The binder covers a patch made of the target's N-terminal strand, a helix rich in hydrophobic side chains, and neighbouring strands and loops that carry several acidic residues. The target is a BrnT family toxin from Alphaproteobacteria, and the binder is a 124-residue nanobody. Every structure and effect on binding here is a computed prediction, plausible but not measured.

Target sequence: MDLDWHPAKSDKNLAERGFGFDCAALVFLGPVLAKVDGRADCGEVRVNALGEIDGVVYHVTYTDREEVRWIISARRADRKERRLWLAFLSNS

Starting nanobody: QVQLVETGGGLVQPGGSLRLSCTASGFTFRSYIMNWVRQAPGKGLEWLSGIMAKYNITRYADSVKGRFTISRDNAKNTLYLQMNSLQPDDTAVYFCARSDLFIGYRGVGGFDYWGQGTQVTVSS

Modelled complex:
């Protein structure tokens, strides 16, 4: 399995949030807390992942298509998500 | 059949350098995230570094950051680990490992195929 993304979405994320999906992708080269997004009204299955890069926790949404993991969106984790991340590390 | 074969291990003095190679066959190497993992005598497995297939984005464990460099040559189906400033506690069997296709909450996921390993010994 490898990672990919649409360059335009990565460029937009860089412009709006200060980092691109090349940075967010680093989450998948370390421990990850992932949960399927259960909103399946119509369309693709999405997964939300929490991971840490240099002390900062990120929330990355992806979908897997065959042998490629597609990064859909990425942002810094909020306070609740950072608490979940810390609890995950304590129980790992 | 998937095969990973590590070479380049050996005996080196503290402060020395070694370059490990891992030759891959039986799968589309350029489509997989590849990793280096080590096991010191009497210890568990320690993940060291990983490298993405398409973008060659890399990450390192803190224990080796700044000293080790992972790289790949997709034309030769080969993964590399350049190890500098080696110390006695770097003594271990070094494995290359392929990331699996696992979806879930288990981090980078498991490693579905491993090499036989190559011994690195750093002795004063």
């Amino acid at each position: 399995m490898d990672l990919d993304w649409h360059p335009a979405k990565s460029d937009k994320n860089l412009a709006e949030r200060g980092f691109g999906f090349d940075c967010a992708a680093l989450v998948f080269l370390g421990p990850v807390l992932a949960k399927v997004d259960g909103r399946a009204d119509c369309g693709e299955v999405r997964v939300n992942a929490l991971g840490e890069i240099d002390g900062v926790v990120y929330h990355v949404t992806y979908t897997d298509r065959e042998e490629v993991r597609w990064i859909i969106s990425a942002r810094r984790a909020d306070r609740k998500e950072r608490r979940l991340w810390l609890a995950f590390l304590s129980n790992s | 059949q998937v095969q990973l074969v590590e070479t380049g291990g050996g005996l080196v003095q503290p402060g020395g350098s070694l370059r490990l190679s891992c030759t891959a066959s039986g799968f589309t190497f350029r489509s997989y995230i590849m990793n280096w993992v080590r096991q010191a005598p009497g210890k568990g497995l320690e993940w060291l570094s990983g490298i993405m297939a398409k973008y060659n984005i890399t990450r390192y464990a803190d224990s080796v950051k700044g000293r080790f460099t992972i790289s790949r040559d997709n034309a030769k189906n080969t993964l590399y680990l350049q190890m500098n400033s080696l110390q006695p506690d770097d003594t271990a069997v070094y494995f290359c490992a392929r990331s699996d296709l696992f979806i879930g909450y288990r981090g980078v996921g498991g490693f579905d195929y491993w090499g036989q390993g190559t011994q690195v010994t750093v002795s004063s």

Residues are numbered sequentially along each chain, without an antibody numbering scheme. Each design makes one mutation in the incumbent, the best nanobody so far.

## T to A at position 58

Should T to A at position 58 be considered a likely gain in binding? Yes, it is predicted to bind better, and it becomes the incumbent. This CDR2 residue only grazes the target's L26 and L29, before and after the mutation. The contacts do not explain the gain, though a smaller side chain may help the loop settle.

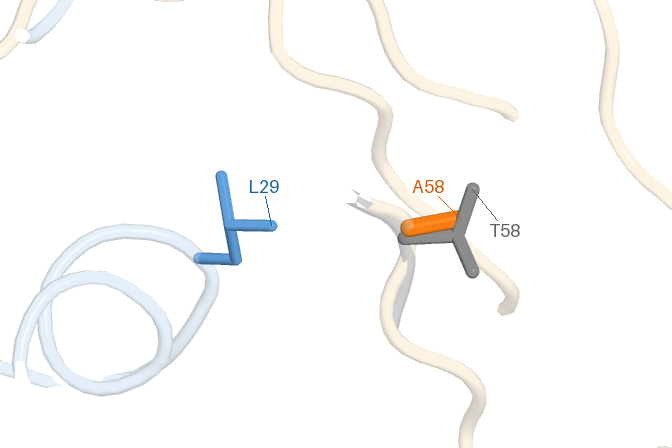
T to A at position 58 beside target L29, with the old side chain gray, the new one orange and the target blue. In every panel, a dashed line is a polar contact in that particular model; only those that persist from model to model count as bonds in the text.

## Y to D at position 55

Is Y to D at position 55 expected to bind worse than the incumbent? Yes, far worse in the prediction, so tyrosine stays. In CDR2, Y55 hydrogen-bonds to the target's D4 and lies against both D4 and W5. Aspartate holds no lasting contact, and its charge probably suits that acidic neighbour poorly. The nanobody shifts, bringing its W47 against target G30 and P31 while losing CDR1's backbone hydrogen bonds to target M1 and D2.

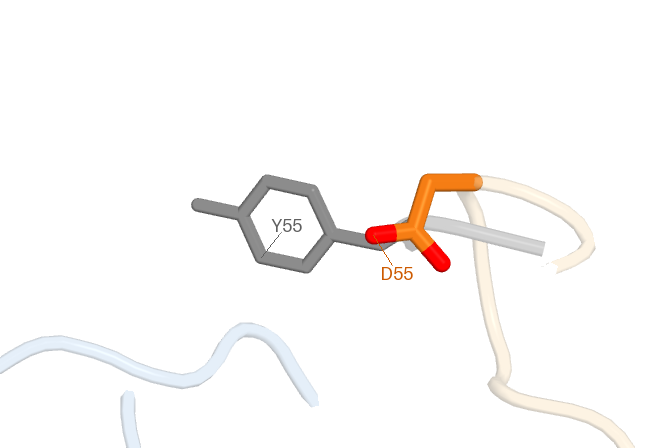
Y to D at position 55, with the old binder laid onto the new pose and no target residue near enough to draw.

## G to D at position 104

Would you expect G to D at position 104 to destabilise the complex? No, its predicted stability stays about the same, and the incumbent stands. The CDR3 glycine only brushes the target's V32, and aspartate finds no steady partner, so little seems to be lost or gained.

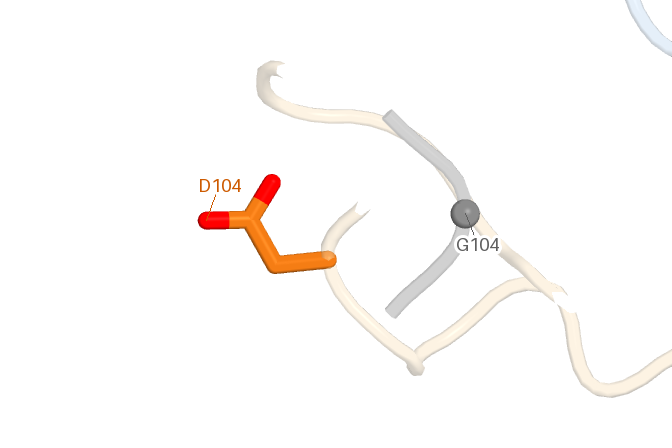
G to D at position 104, with the old binder laid onto the new pose and no target residue within drawing range.

## Y to F at position 55

After Y to F at position 55, does the modelled binder attach better than before? No, it is predicted to attach far less well, and the mutation is dropped. Phenylalanine keeps the ring that lay against the target's D4 and W5 but lacks the hydroxyl, and no reliable bound arrangement emerges. This suggests that tyrosine's hydrogen bond to target D4 matters, and that a ring alone is insufficient.

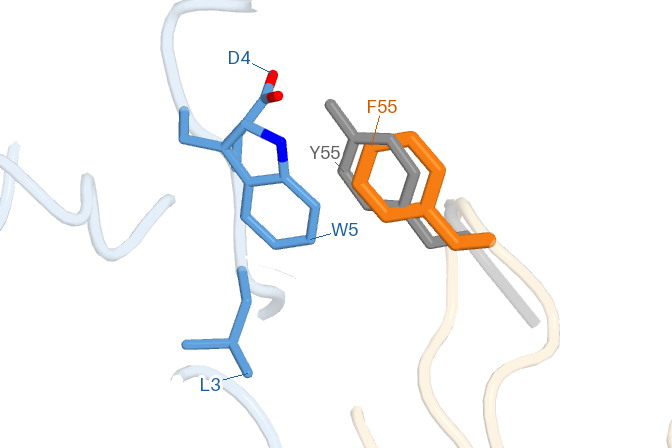
Y to F at position 55, laid onto the earlier design's pose beside target L3, D4 and W5.

## M to L at position 52

If we introduce M to L at position 52, should we expect the binder to improve? Yes, an improvement is predicted, and L52 joins A58 in the incumbent. This CDR2 methionine rests on the target's L3, A25 and L29, and leucine keeps L3 and L29. A backbone hydrogen bond between binder S31 and target D2 also disappears, so added contacts cannot explain the gain. Perhaps the less flexible leucine fits this hydrophobic patch at a lower cost.

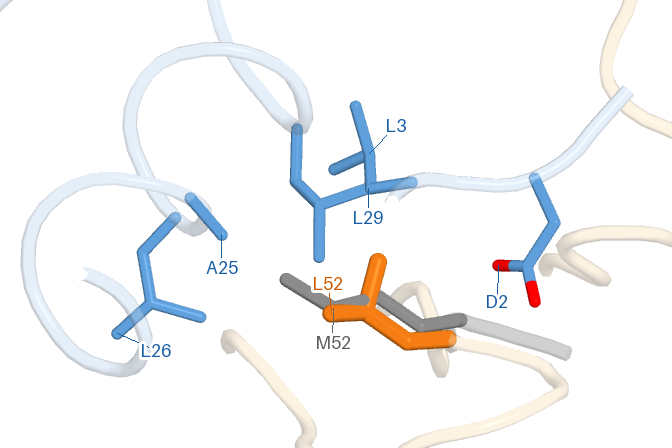
M to L at position 52, with target D2, L3, A25, L26 and L29.

## S to P at position 31

Does S to P at position 31 count as a predicted gain in binding? No, the computed loss is large, and serine stays. S31 in CDR1 makes only glancing contact with the target's M1 and D2, yet the proline design cannot be placed with confidence. Proline restricts the backbone, which may distort the loop where it meets the target's first strand.

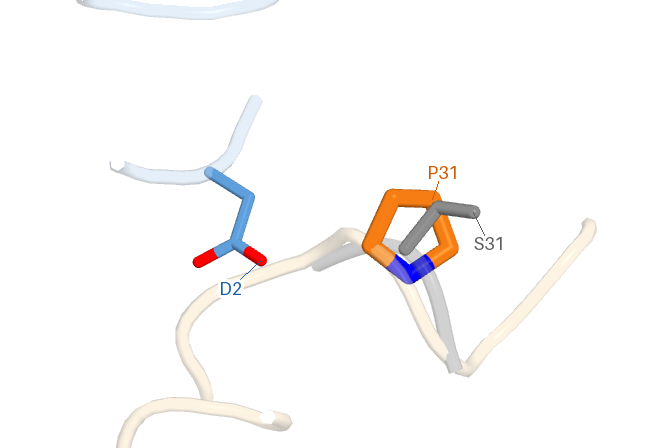
S to P at position 31, laid onto the earlier design's pose beside target D2.

## A to L at position 58

In choosing what to keep, should we expect A to L at position 58 to bind worse than the incumbent? Yes, it is predicted to be far worse, so we keep alanine. A58 scarcely reaches the target's L26, and leucine leaves the binding arrangement uncertain. With alanine ahead of both threonine and leucine, this position appears to have little room for bulk.

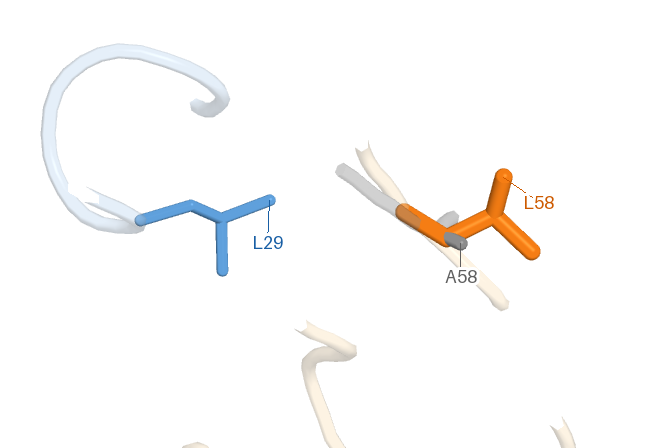
A to L at position 58, beside target L29.

## R to F at position 59

Is R to F at position 59 likely to destabilise the complex? Yes, severely in the prediction, and the incumbent stands. R59 in CDR2 hydrogen-bonds to the backbone of target L26 and E52 while lying against target L26, L29 and I53. The phenylalanine design finds no convincing placement. Its ring could offer hydrophobic contact but cannot donate those hydrogen bonds, a likely reason for the loss.

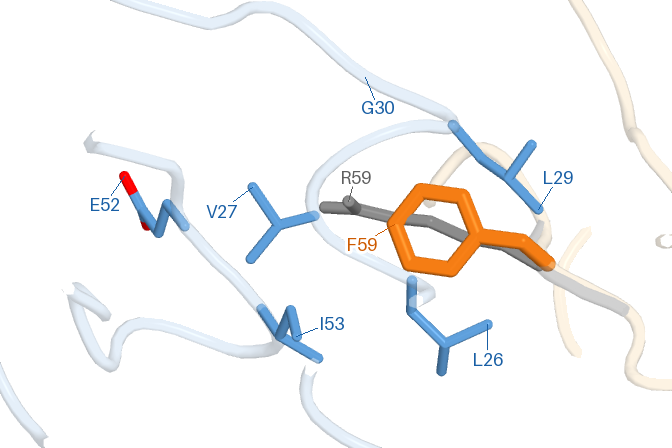
R to F at position 59, laid onto the earlier design's pose with target L26, V27, L29, G30, E52 and I53.

## Y to L at position 55

Is the binder expected to hold on better after Y to L at position 55? No, its predicted grip is far weaker, and tyrosine is retained. Leucine has neither the hydroxyl to bond with target D4 nor the flat ring to set against target W5, and no dependable complex emerges. Alongside aspartate and phenylalanine, it suggests that the site needs tyrosine's combination of reach and hydrogen bonding.

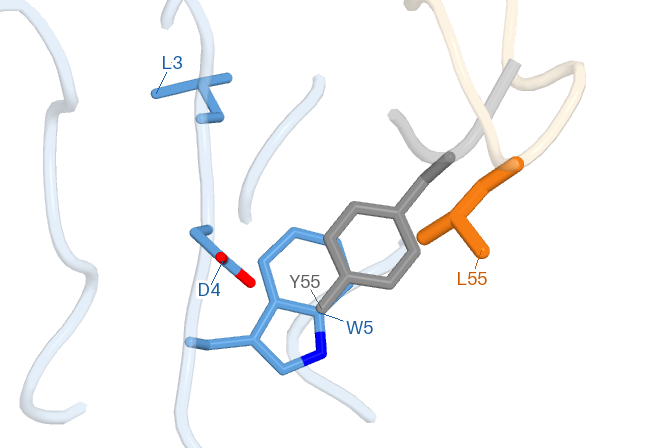
Y to L at position 55, laid onto the earlier design's pose beside target L3, D4 and W5.

## F to R at position 102

Should introducing F to R at position 102 improve the binder? Yes, a large improvement is predicted, and the incumbent now carries L52, A58 and R102. The CDR3 phenylalanine only skims the target's R69. Arginine lies against target M1 and forms a salt bridge with target E67, a charge pairing that plausibly drives the gain. New contacts appear elsewhere too: binder L52 meets target W5, binder Y55 hydrogen-bonds to that residue's backbone, and binder L101 reaches target F28.

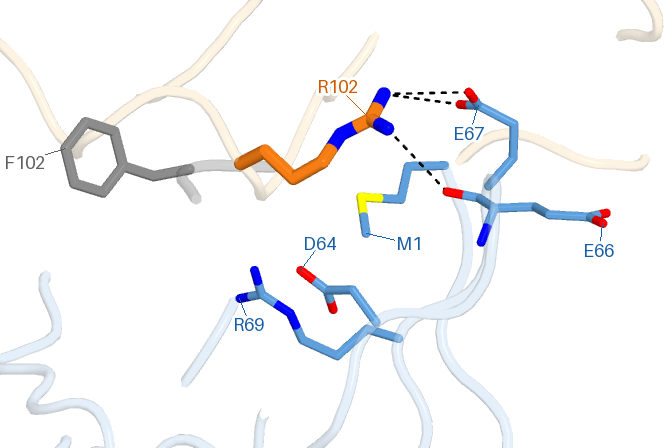
F to R at position 102, with target M1, D64, E66, E67 and R69.

## L to V at position 101

Should L to V at position 101 be regarded as a likely gain in binding? No, it brings a large predicted loss and is set aside. L101 in CDR3 nestles against the target's M1, L3, F28 and R69. Valine keeps the contact with M1 and the backbone hydrogen bond to R69, but loses the rest of that packing, probably because it is too short. Binder L52 also loses touch with target W5.

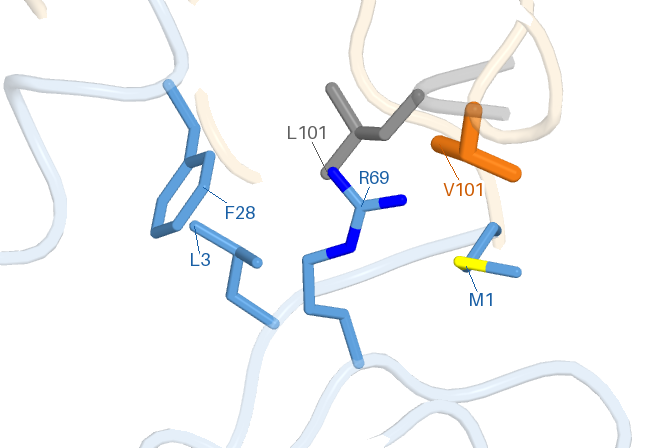
L to V at position 101, with target M1, L3, F28 and R69.

## L to P at position 101

Would a design with L to P at position 101 be expected to bind worse than the incumbent? Yes, the prediction is far worse, and leucine stays. With proline, the nanobody has no well-defined position on the target. The compact ring presumably cannot reach target L3 and F28, and may also disturb the backbone hydrogen bond to target R69.

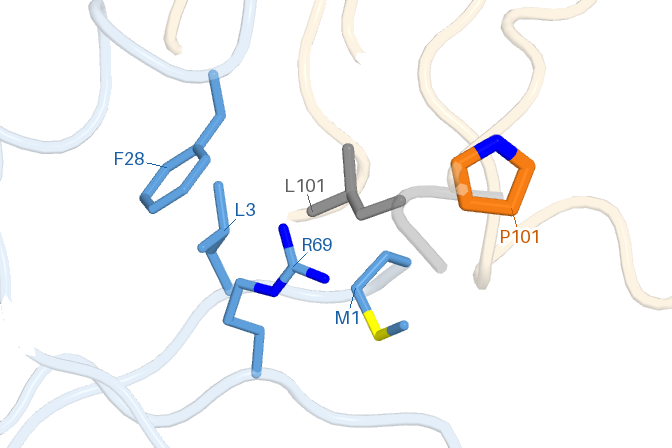
L to P at position 101, with target M1, L3, F28 and R69.

## I to N at position 33

Would you expect I to N at position 33 to make the complex less stable? Yes, much less stable as modelled, so the incumbent is unchanged. I33 in CDR1 pairs its backbone with that of target M1 and presses against target D2, L3 and L29. Asparagine yields no trustworthy arrangement. Although similar in size, its polar amide is probably costly to bury against those leucines.

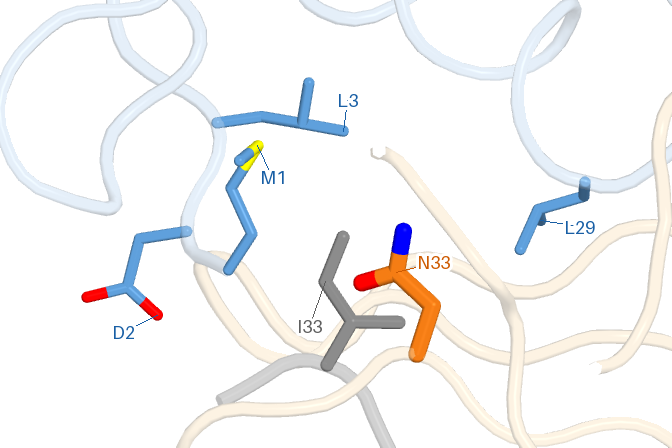
I to N at position 33, with target M1, D2, L3 and L29.

## S to M at position 31

After S to M at position 31, is the binder predicted to attach better? No, it is expected to attach about as before, and serine is kept. Both residues touch the target's M1 and D2 only lightly. Tolerance of this larger side chain supports the idea that proline's problem lies in the backbone.

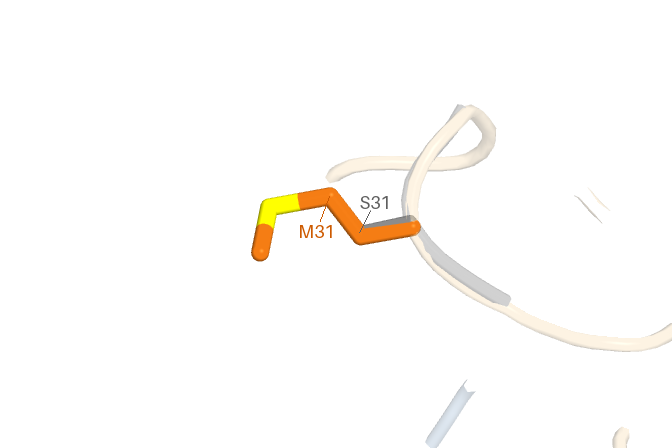
S to M at position 31, with no target residue close enough to draw.

## R to Y at position 102

If we introduce R to Y at position 102, should we expect an improvement? No, a decline is predicted, and arginine stays. Tyrosine still rests on the target's M1, and adds contact with target D64 and a hydrogen bond to the backbone of target E66. These apparently do not repay the lost salt bridge with target E67. Binder L101 also parts from target F28, and binder Y105 from target G30.

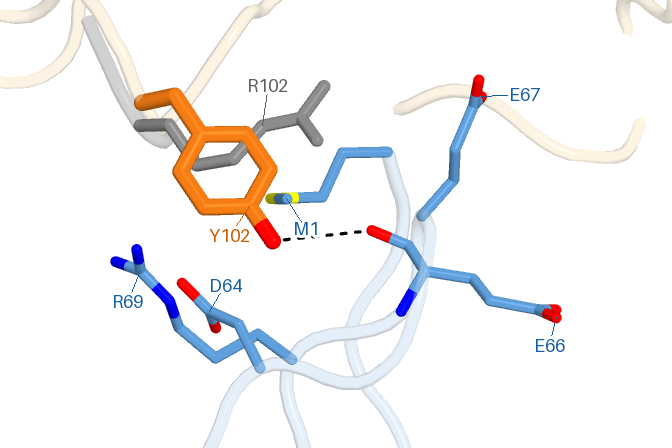
R to Y at position 102, with target M1, D64, E66, E67 and R69.

## Y to L at position 32

Should Y to L at position 32 be counted as an expected gain in binding? No, it is predicted to weaken binding and is not kept. Either side chain at this CDR1 position lies against the target's M1, so the local contacts do not explain the decline. Binder L52 loses its contact with target W5, which may reflect a small change in how the loops sit.

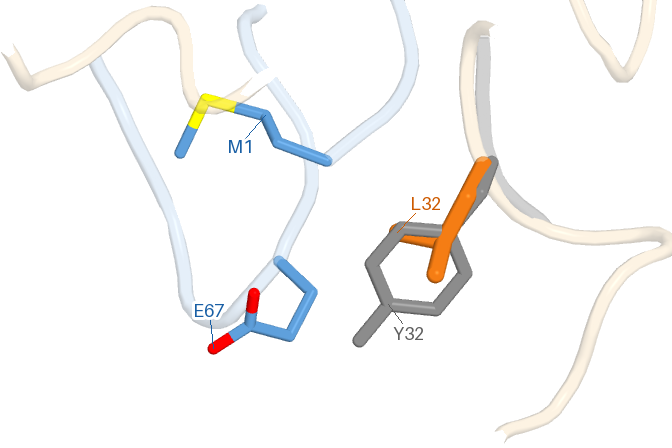
Y to L at position 32, with target M1 and E67.

## What this target wants

The best design combines T to A at position 58, M to L at position 52 and F to R at position 102. It is predicted to bind far better than the starting nanobody, with a confidently modelled interface.

Final nanobody: QVQLVETGGGLVQPGGSLRLSCTASGFTFRSYIMNWVRQAPGKGLEWLSGILAKYNIARYADSVKGRFTISRDNAKNTLYLQMNSLQPDDTAVYFCARSDLRIGYRGVGGFDYWGQGTQVTVSS

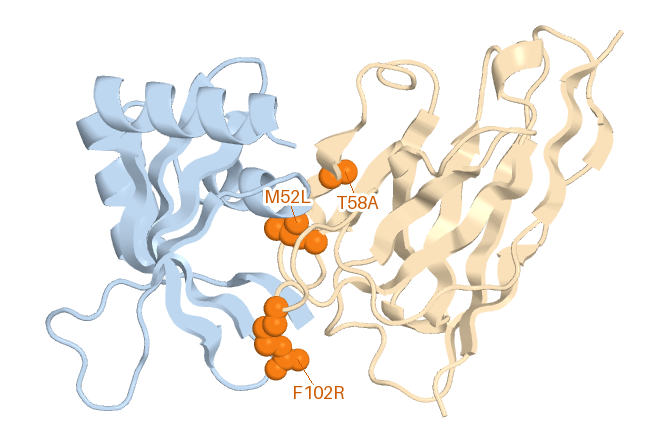
The whole final complex, with the target pale blue, the binder pale orange and the side chains that differ from the start as orange spheres.

The predictions favor well-fitted aliphatic side chains over the target's L3, F28 and L29: isoleucine at binder position 33 and leucine at positions 52 and 101. Around this hydrophobic centre, they favor specific polar partners. The binder's Y55 hydrogen-bonds to target D4, its R59 to the backbone of target L26 and E52, and its R102 pairs with target E67. Tyrosine is preferred to leucine at binder position 32, and a small side chain at position 58. Binder K54 and K65 also form salt bridges with target D4 and D54, though no mutation tests their worth.

The changes to avoid, by the same predictions, are a polar side chain at binder position 33, a shorter one at 101, bulk at 58, proline at 31 or 101, and loss of the hydrogen-bonding or charged groups at 55, 59 and 102. Methionine at 31 and aspartate at 104, both at the fringe, make little difference. As modelled, this target wants a snug hydrophobic centre, with hydrogen-bond donors and positive charges placed to meet its acidic rim.